# A minibinder against an AbrB/MazE/SpoVT family protein

An isoleucine on a β-strand, offering both its side chain and its backbone, is the landmark of this site, with a helical stretch and a basic N-terminal loop nearby. The target is an AbrB/MazE/SpoVT family DNA-binding domain-containing protein from the Bacteroidota/Chlorobiota group.

Target sequence: MATRKRKGMWIKNSSTKPVAIEMATRKVSLSPGQKLLISAEEVRDTTLRANLQVRAISIVRPSSDEEEEALQRYLAGDGPEVAAPEEDVPDPEEL

Starting binder, 65 residues: SEEEKEEYREVMEKFPEQIRNFIERQGGKVSEKALIKALETLAADPDATPEEAEMYLKDIVAEYN

Predicted structure:
């Protein structure tokens, strides 16, 4: 079977305190409940995974191709930060 | 969607014993919503190791079950 391209992820701070994550690519801070889009490369970051294992952060959903492109533009300084998704977005493709 | 169902099937074929054992450890109490969410996440990382797959399963079930 042809393999699918690895995608980035939306994560959130599932704790009640600010969470700071110092990844190899960048340092980020999340307020309680705040969501952040991370790239496919960042999903494998050791520090990110440590925070996931202790449940300081949790996974919301994979990114779309459009969201990944927007993230790369933001990281390159060419665009705005990617807007967090709404919690309850109806999407028939999820069914 | 048919595409999503095929992706989930591919994931189930890659980690069949691991996913089954995870569900058994939960006492069979994994909601369909949480399982679908976990499969979606696993499908998005086709290079996931068994350790990474376990991490996704645990996180998703804790959050969405």
């Amino acid at each position: 079977m042809a393999t699918r391209k690895r995608k980035g992820m939306w994560i959130k701070n599932s704790s009640t305190k600010p969470v700071a994550i110092e990844m190899a690519t960048r340092k980020v801070s999340l307020s309680p409940g705040q969501k952040l889009l991370i790239s496919a490369e960042e999903v494998r970051d050791t520090t990110l995974r440590a925070n996931l294992q202790v449940r300081a952060i949790s996974i919301v959903r994979p990114s779309s191709d459009e969201e990944e492109e927007a993230l790369q533009r933001y990281l390159a300084g060419d665009g705005p930060e990617v807007a967090a998704p709404e919690e309850d977005v109806p999407d028939p493709e999820e069914l | 969607s048919e595409e999503e169902k095929e992706e989930y099937r591919e994931v189930m074929e890659k980690f069949p014993e691991q996913i089954r054992n995870f569900i058994e450890r939960q006492g069979g109490k994994v909601s369909e919503k949480a399982l679908i969410k976990a499969l979606e996440t696993l499908a998005a990382d086709p290079d996931a190791t068994p350790e990474e797959a376990e991490m996704y399963l645990k996180d998703i079930v804790a959050e969405y079950n």

At the outset, the binder's third and fourth helices meet this isoleucine, target Ile59. The loop joining them rests against target Arg4, Lys5 and Arg6, and binder Glu52 pairs with target Arg44 and Arg49. All structures and binding outcomes here are computer predictions, not measurements. Each trial modifies the best design so far, called the template, and is compared with it.

## The third and fourth helices and their connecting loop

Trial 1, Y56R/Y64E, is predicted to be very harmful. In the template, binder Tyr56 lies against target Ile59, and binder Tyr64 hydrogen-bonds to that residue's backbone. The variant cannot be placed reliably, but two charged side chains are plausibly poor replacements for rings around an isoleucine.

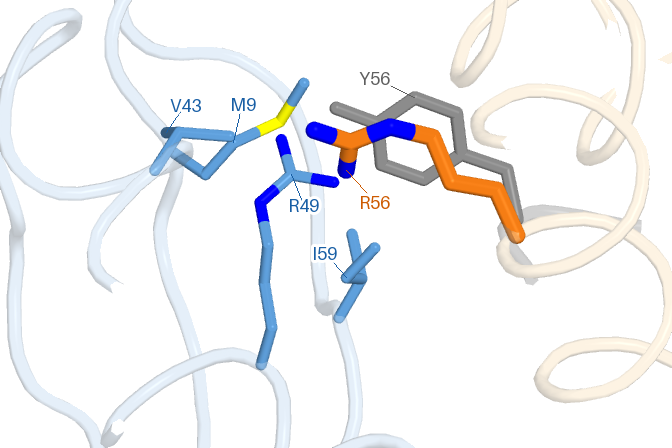
Y56R overlaid on the template's pose, with the old side chain gray, the new one orange, and target Met9, Val43, Arg49 and Ile59 blue. Throughout, dashed lines are the polar contacts of just the one model drawn; the text goes by what most predictions agree on, which may be fewer bonds.

With P46Y/E52S in trial 2, predicted affinity decreases. Binder Pro46 normally nestles against the target's basic loop, and a serine cannot reproduce the salt bridges of binder Glu52. Either loss could matter, and no dependable complex emerges to distinguish them.

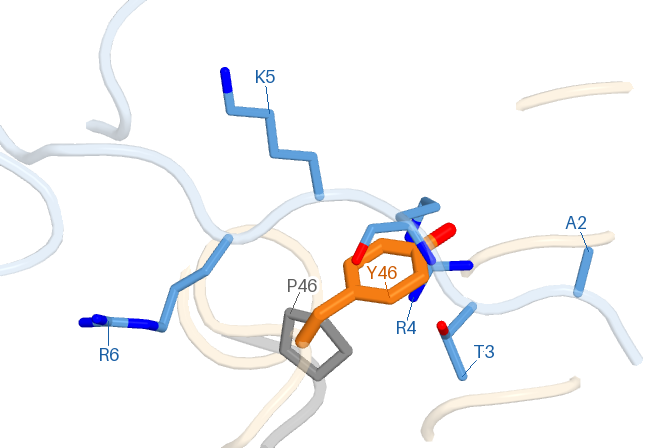
P46Y overlaid on the template's pose, beside target Arg4, Lys5 and Arg6.

Trial 3, E40F/A43S/D45E, is predicted to be strongly deleterious. In the template, binder Glu40 touches target Pro62, the backbone of binder Ala43 bonds to target Arg4, and binder Asp45 pairs with target Arg44. The variant's placement is uncertain, so crowding by the larger side chains is only a guess.

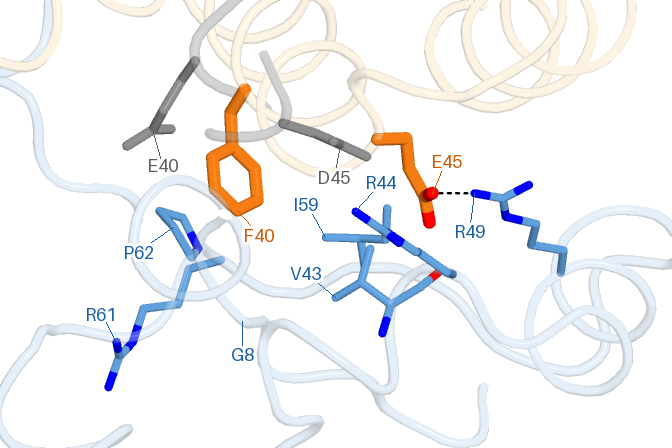
E40F and D45E, with target Arg44, Arg49, Arg61 and Pro62.

Y8F/E52K, in trial 4, sharply decreases predicted affinity. Binder Tyr8 only grazes target Glu94, whereas binder Glu52 holds two target arginines. There is no trustworthy pose, but repulsion between those arginines and the new lysine is the natural suspicion.

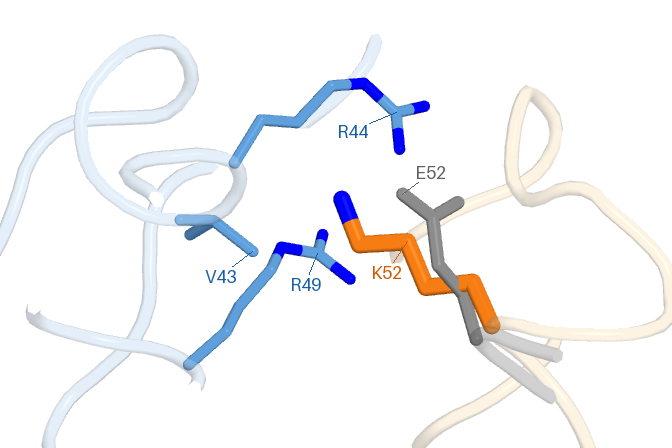
E52K overlaid on the template's pose, near target Val43, Arg44 and Arg49.

In trial 5, S1Y/A44Q/Y56F is predicted to be very harmful. Binder Ser1 hardly reaches the target, but binder Ala44 sits against target Lys7 and Pro62, bonding backbone to backbone with the lysine. Glutamine may be too large there, and binder position 56 also loses its hydroxyl. Without a reliable complex the cause stays open, and the starting design remains the template.

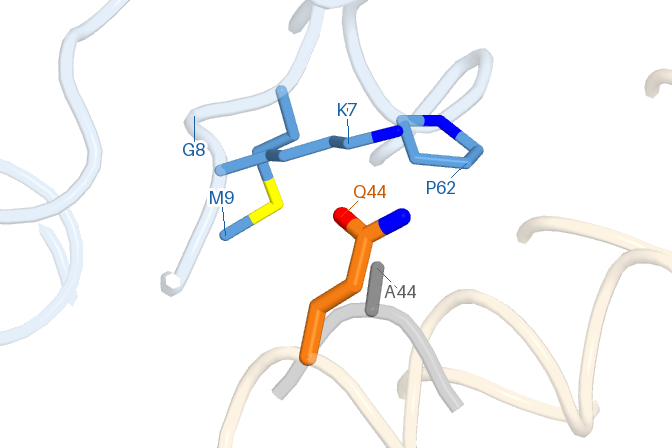
A44Q among target Lys7, Gly8, Met9 and Pro62.

## Along the target's strand

Trial 6 brings E4R/D59N, and predicted affinity increases greatly. Binder Asp59 already bonds to the backbone of target Ile59; the new Asn59 pairs with it backbone to backbone and also hydrogen-bonds to the backbone of target Leu52. An amide can donate a hydrogen bond to a carbonyl, which a carboxylate cannot. Binder position 4 loses its steady contact with target Glu94, so the asparagine seems the likelier contributor, though it is not tested alone. Both substitutions enter the template.

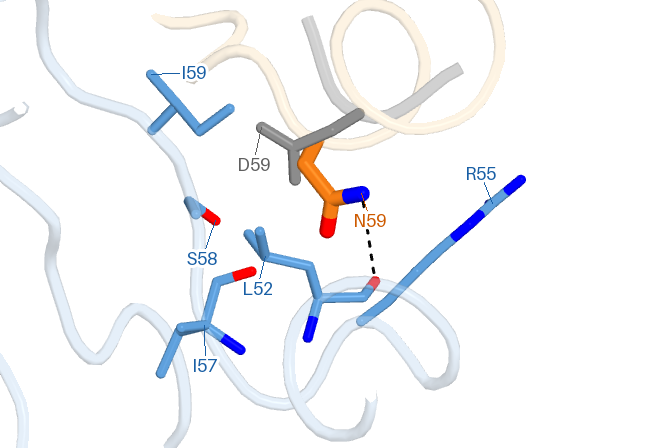
D59N beside target Leu52, Arg55, Ile57, Ser58 and Ile59.

E40S/Y64L, trial 7, is predicted to be helpful. Binder Ser40 touches target Pro62 as the glutamate does, while position 64 goes from brushing target Asp88 to no persistent contact. The benefit may be indirect, since binder Lys37, Ala62 and Glu63 gain contacts with target Val60, Arg55 and Ser14, respectively. Both substitutions are kept.

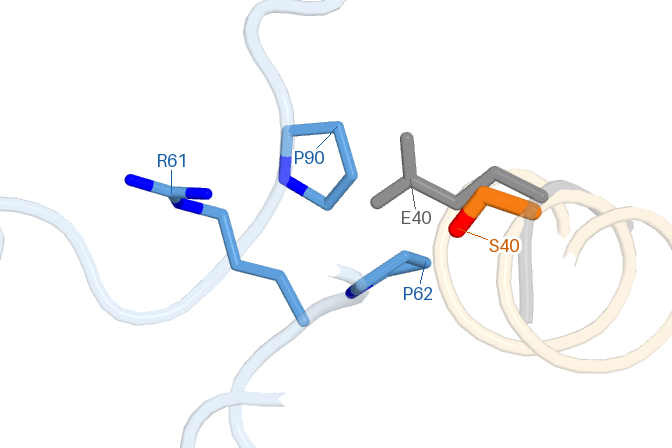
E40S near target Arg61, Pro62 and Pro90.

## Around the target's helical stretch

Trial 8, R4K/D45N, is predicted to be neutral. Binder Lys4 touches target Glu93 but sits near the like charge of target Lys7. Binder Asn45 gives up the aspartate's salt bridge to target Arg44, while binder Asp47 gains bridges to target Arg6 and Arg44, perhaps compensating. The template is unchanged.

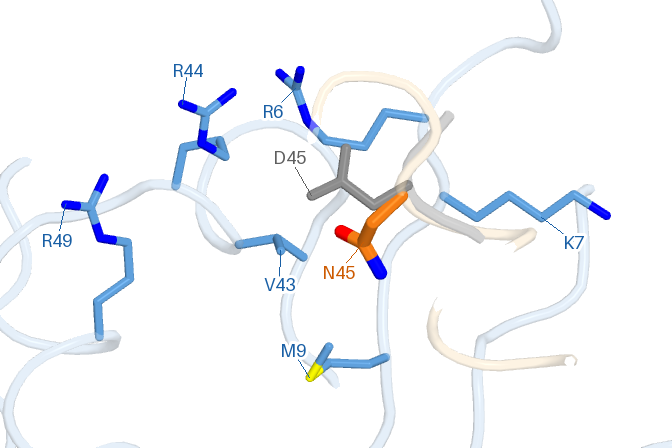
D45N with target Arg6, Lys7, Met9, Val43 and Arg44.

With M55E/N59E in trial 9, predicted affinity decreases steeply. Binder Glu55 keeps the methionine's contact with target Gln53 and bridges to target Arg49, while binder Glu59 bridges to target Arg55. However, the asparagine's hydrogen bonds to the backbones of target Leu52 and Ile57 disappear, and the new ion pairs may not repay that loss.

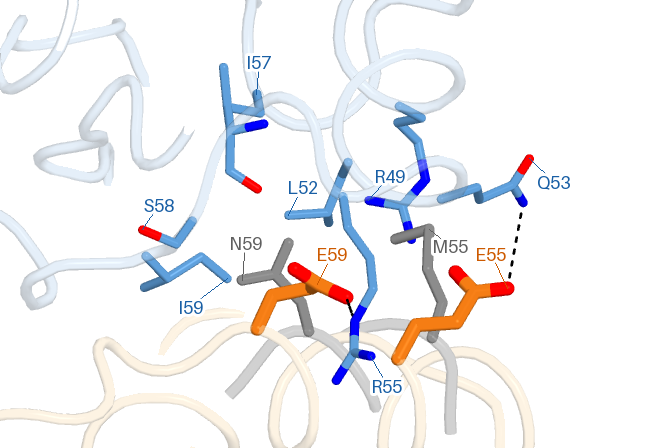
N59E and M55E facing target Arg49, Leu52, Gln53, Arg55 and Ile59.

Trial 10, Y8W/Y56R, is predicted to be highly deleterious. Binder Tyr8 rests on target Leu95, and binder Tyr56 both covers target Ile59 and hydrogen-bonds to target Arg49. The variant finds no convincing pose; an arginine at binder position 56 could repel the tyrosine's former partner, though the tryptophan may share the blame.

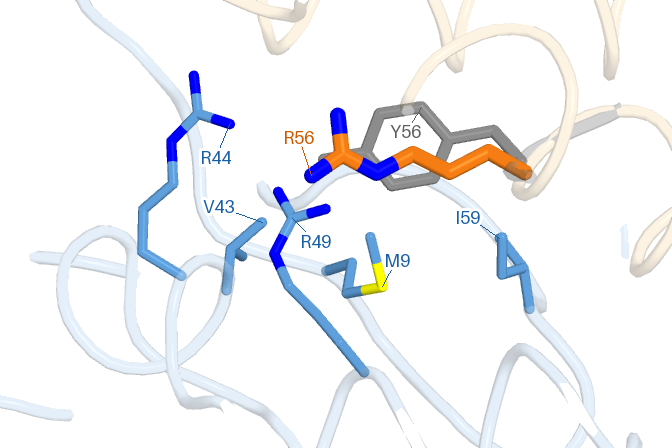
Y56R overlaid on the template's pose, near target Arg44, Arg49 and Ile59.

## The target's C-terminal tail and paired arginines

In trial 11, E7D/M12A/K37L is predicted to be beneficial. Binder Asp7 keeps the contact with target Arg4, and binder position 12 has no regular partner before or after. Binder Lys37 bonds to the backbone of target Ile59, whereas its replacement, Leu37, lies against target Arg61, Pro90 and Leu95. Binder Arg4, Tyr8 and Lys33 also make new contacts with the target's tail, suggesting that a nonpolar surface helps settle it. All three substitutions carry forward.

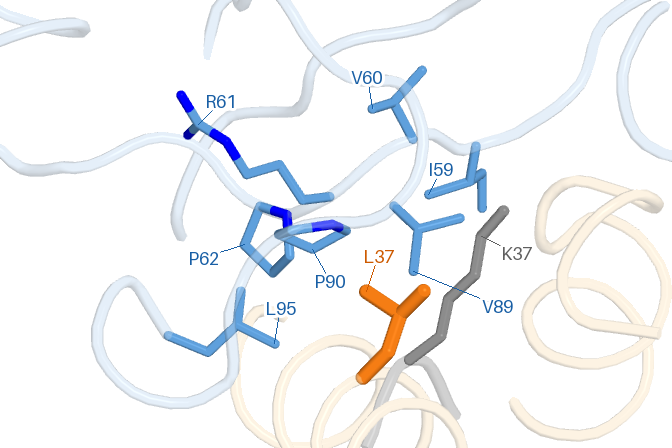
K37L with target Ile59, Arg61, Pro90 and Leu95.

E52R/L64V, in trial 12, greatly decreases predicted affinity. Binder position 64 is peripheral with either side chain. Binder Arg52, however, forfeits the bridges to target Arg44 and Arg49 and puts a positive charge beside the latter, the more probable cause.

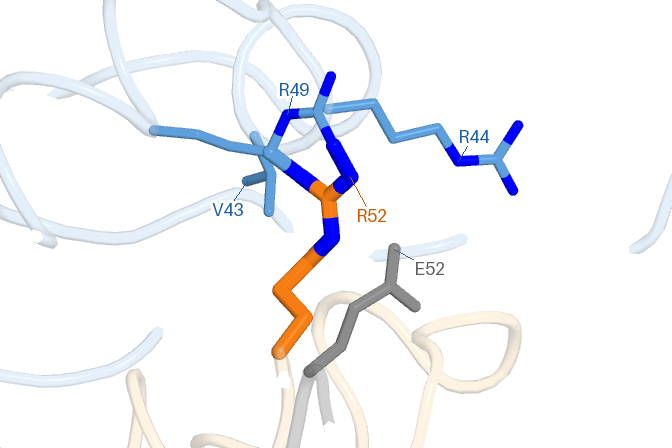
E52R next to target Val43, Arg44 and Arg49.

Trial 13, D7E/L37K/N59D, is predicted to be very harmful. It restores three starting residues. Binder Glu7 pairs with target Lys7, binder Lys37 exchanges the leucine's packing for hydrogen bonds to the target's backbone, and binder Asp59 leaves target Leu52 and Ile59 for a bridge to target Arg55. New polar contacts again seem a poor trade for a close fit.

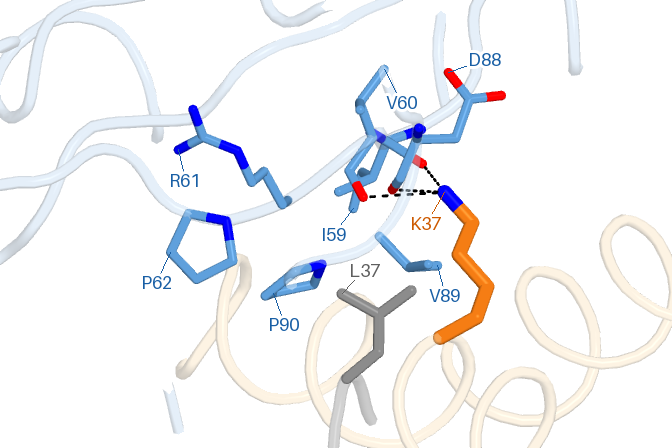
L37K with target Ile59, Val60, Arg61, Asp88 and Pro90.

For D7E/T41V/E52D, trial 14, predicted affinity decreases markedly. Binder Glu7 still touches target Arg4, binder Val41 keeps target Ile59 and adds Pro62, and binder Asp52 retains the bridges to both arginines. The shorter acid no longer lies along target Arg49, and some tail contacts vanish, but the contacts do not clearly explain so large a drop.

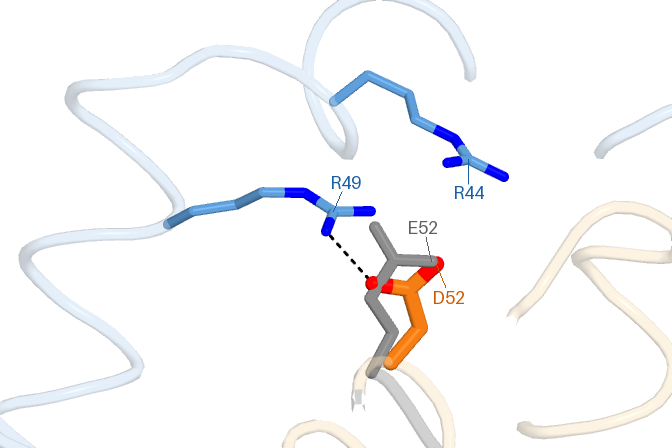
E52D with target Arg44 and Arg49.

Trial 15, D45E/N59E, is predicted to be strongly deleterious. Binder Glu45 touches target Met9 and Val43 instead of pairing with target Arg6 and Arg44. Binder Glu59 reaches target Arg55 but loses the hydrogen bond to the backbone of target Leu52, as in trial 9. Either change could be costly.

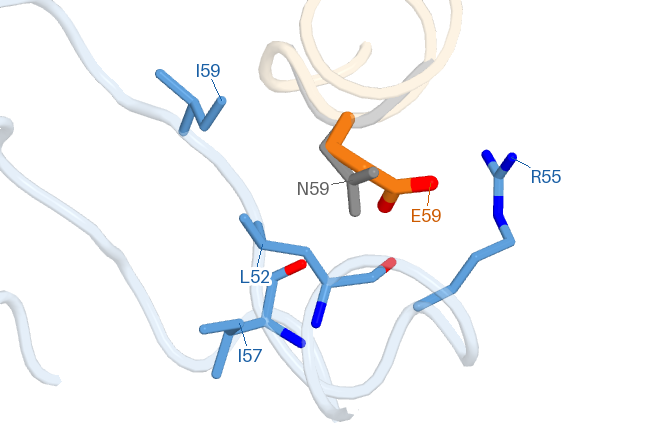
N59E beside target Leu52, Arg55, Ile57 and Ile59.

## The target's basic N-terminal loop

In trial 16, E10D/S40Y/A44L is predicted to be very harmful. Binder Asp10 loses the glutamate's bridge to target Arg4, presumably for lack of reach. Binder Tyr40 hydrogen-bonds to target Lys7, and binder Leu44 adds contacts with target Gly8 and Met9. Several tail contacts disappear, so the extra bulk may shift how the binder sits.

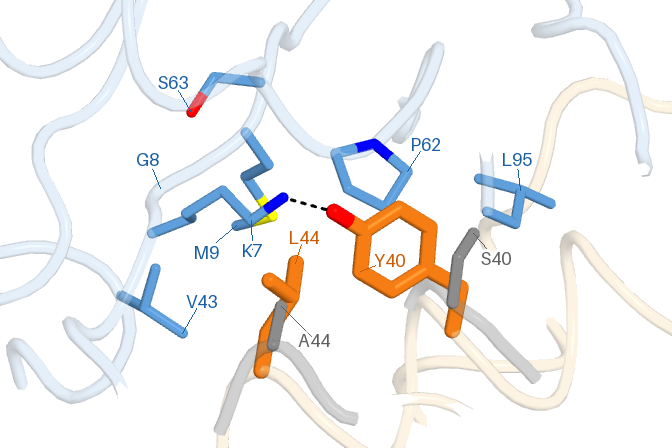
A44L and S40Y among target Lys7, Gly8, Met9, Pro62 and Leu95.

With A44E/D45Q in trial 17, predicted affinity decreases sharply. Binder Glu44 keeps the alanine's contacts and adds bridges to target Arg4 and Lys7. Meanwhile, binder Gln45 loses the bridges to target Arg6 and Arg44, and binder Glu10 loses target Arg4. The new acid may simply compete for a partner already in use.

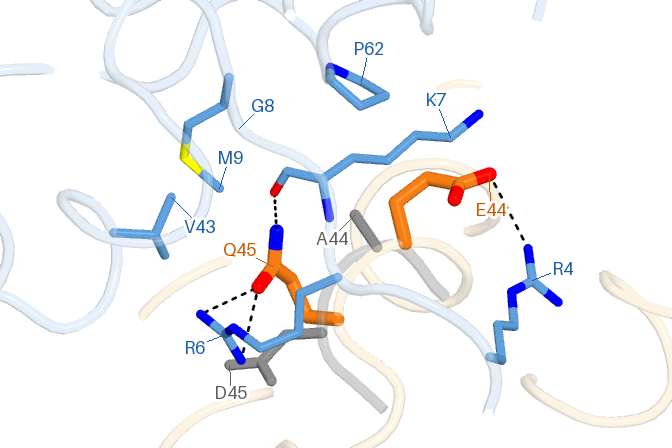
A44E and D45Q with target Arg4, Arg6, Lys7, Met9 and Pro62.

Trial 18, E10F/E52Q, is predicted to be highly deleterious. Binder Phe10 leans on target Arg4 without pairing with its charge, and binder Gln52 only skims target Arg49. Glutamine nearly matches glutamate in shape, so lost charge, at either or both positions, is a reasonable explanation.

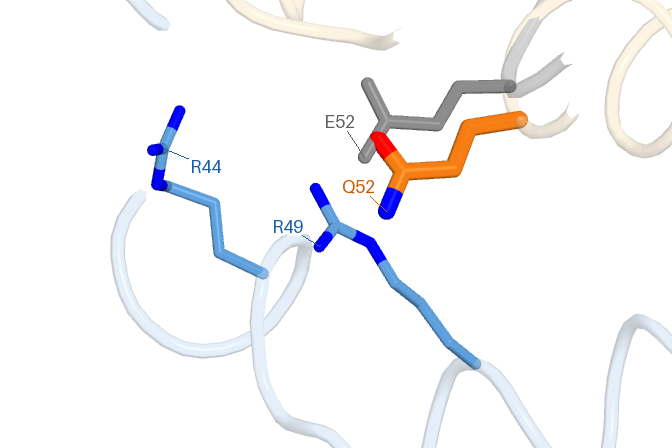
E52Q beside target Arg44 and Arg49.

## The whole interface

The best design is the template from trial 11, carrying E4R/E7D/M12A/K37L/E40S/D59N/Y64L. Its predicted affinity is far above that of the start, and its interface is modelled with confidence.

Final sequence: SEERKEDYREVAEKFPEQIRNFIERQGGKVSEKALILALSTLAADPDATPEEAEMYLKNIVAELN

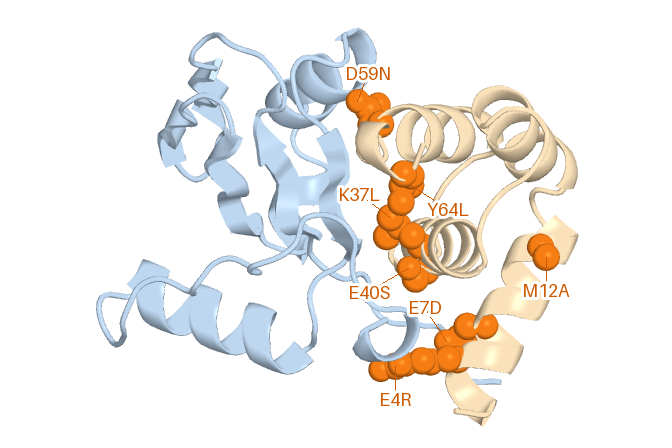
The final complex, with the target pale blue, the binder pale orange, and side chains that differ from the start as orange spheres.

Every trial combines substitutions, so preferences at single positions are inferences. Along the target's strand, the predictions favor asparagine at binder position 59, bonding to the backbones of target Leu52 and Ile59, and tyrosine at binder position 56, covering that isoleucine. Toward the tail, they favor a nonpolar leucine at binder position 37 and a small serine at 40, both against target Leu95.

Opposite the basic residues, they favor full-length glutamates: binder Glu52 for target Arg44 and Arg49, and binder Glu10 for target Arg4. Binder Ala44, Asp45 and Pro46 suit the target's basic loop, apparently by being compact, and asparagine seems tolerated at 45.

The predictions argue against positive charge at binder positions 52 and 56, a shorter or uncharged residue at 52, an acid at 59, and larger side chains at 40 and 44 to 46. Above all, they disfavor new salt bridges that come at the expense of backbone hydrogen bonds and close packing.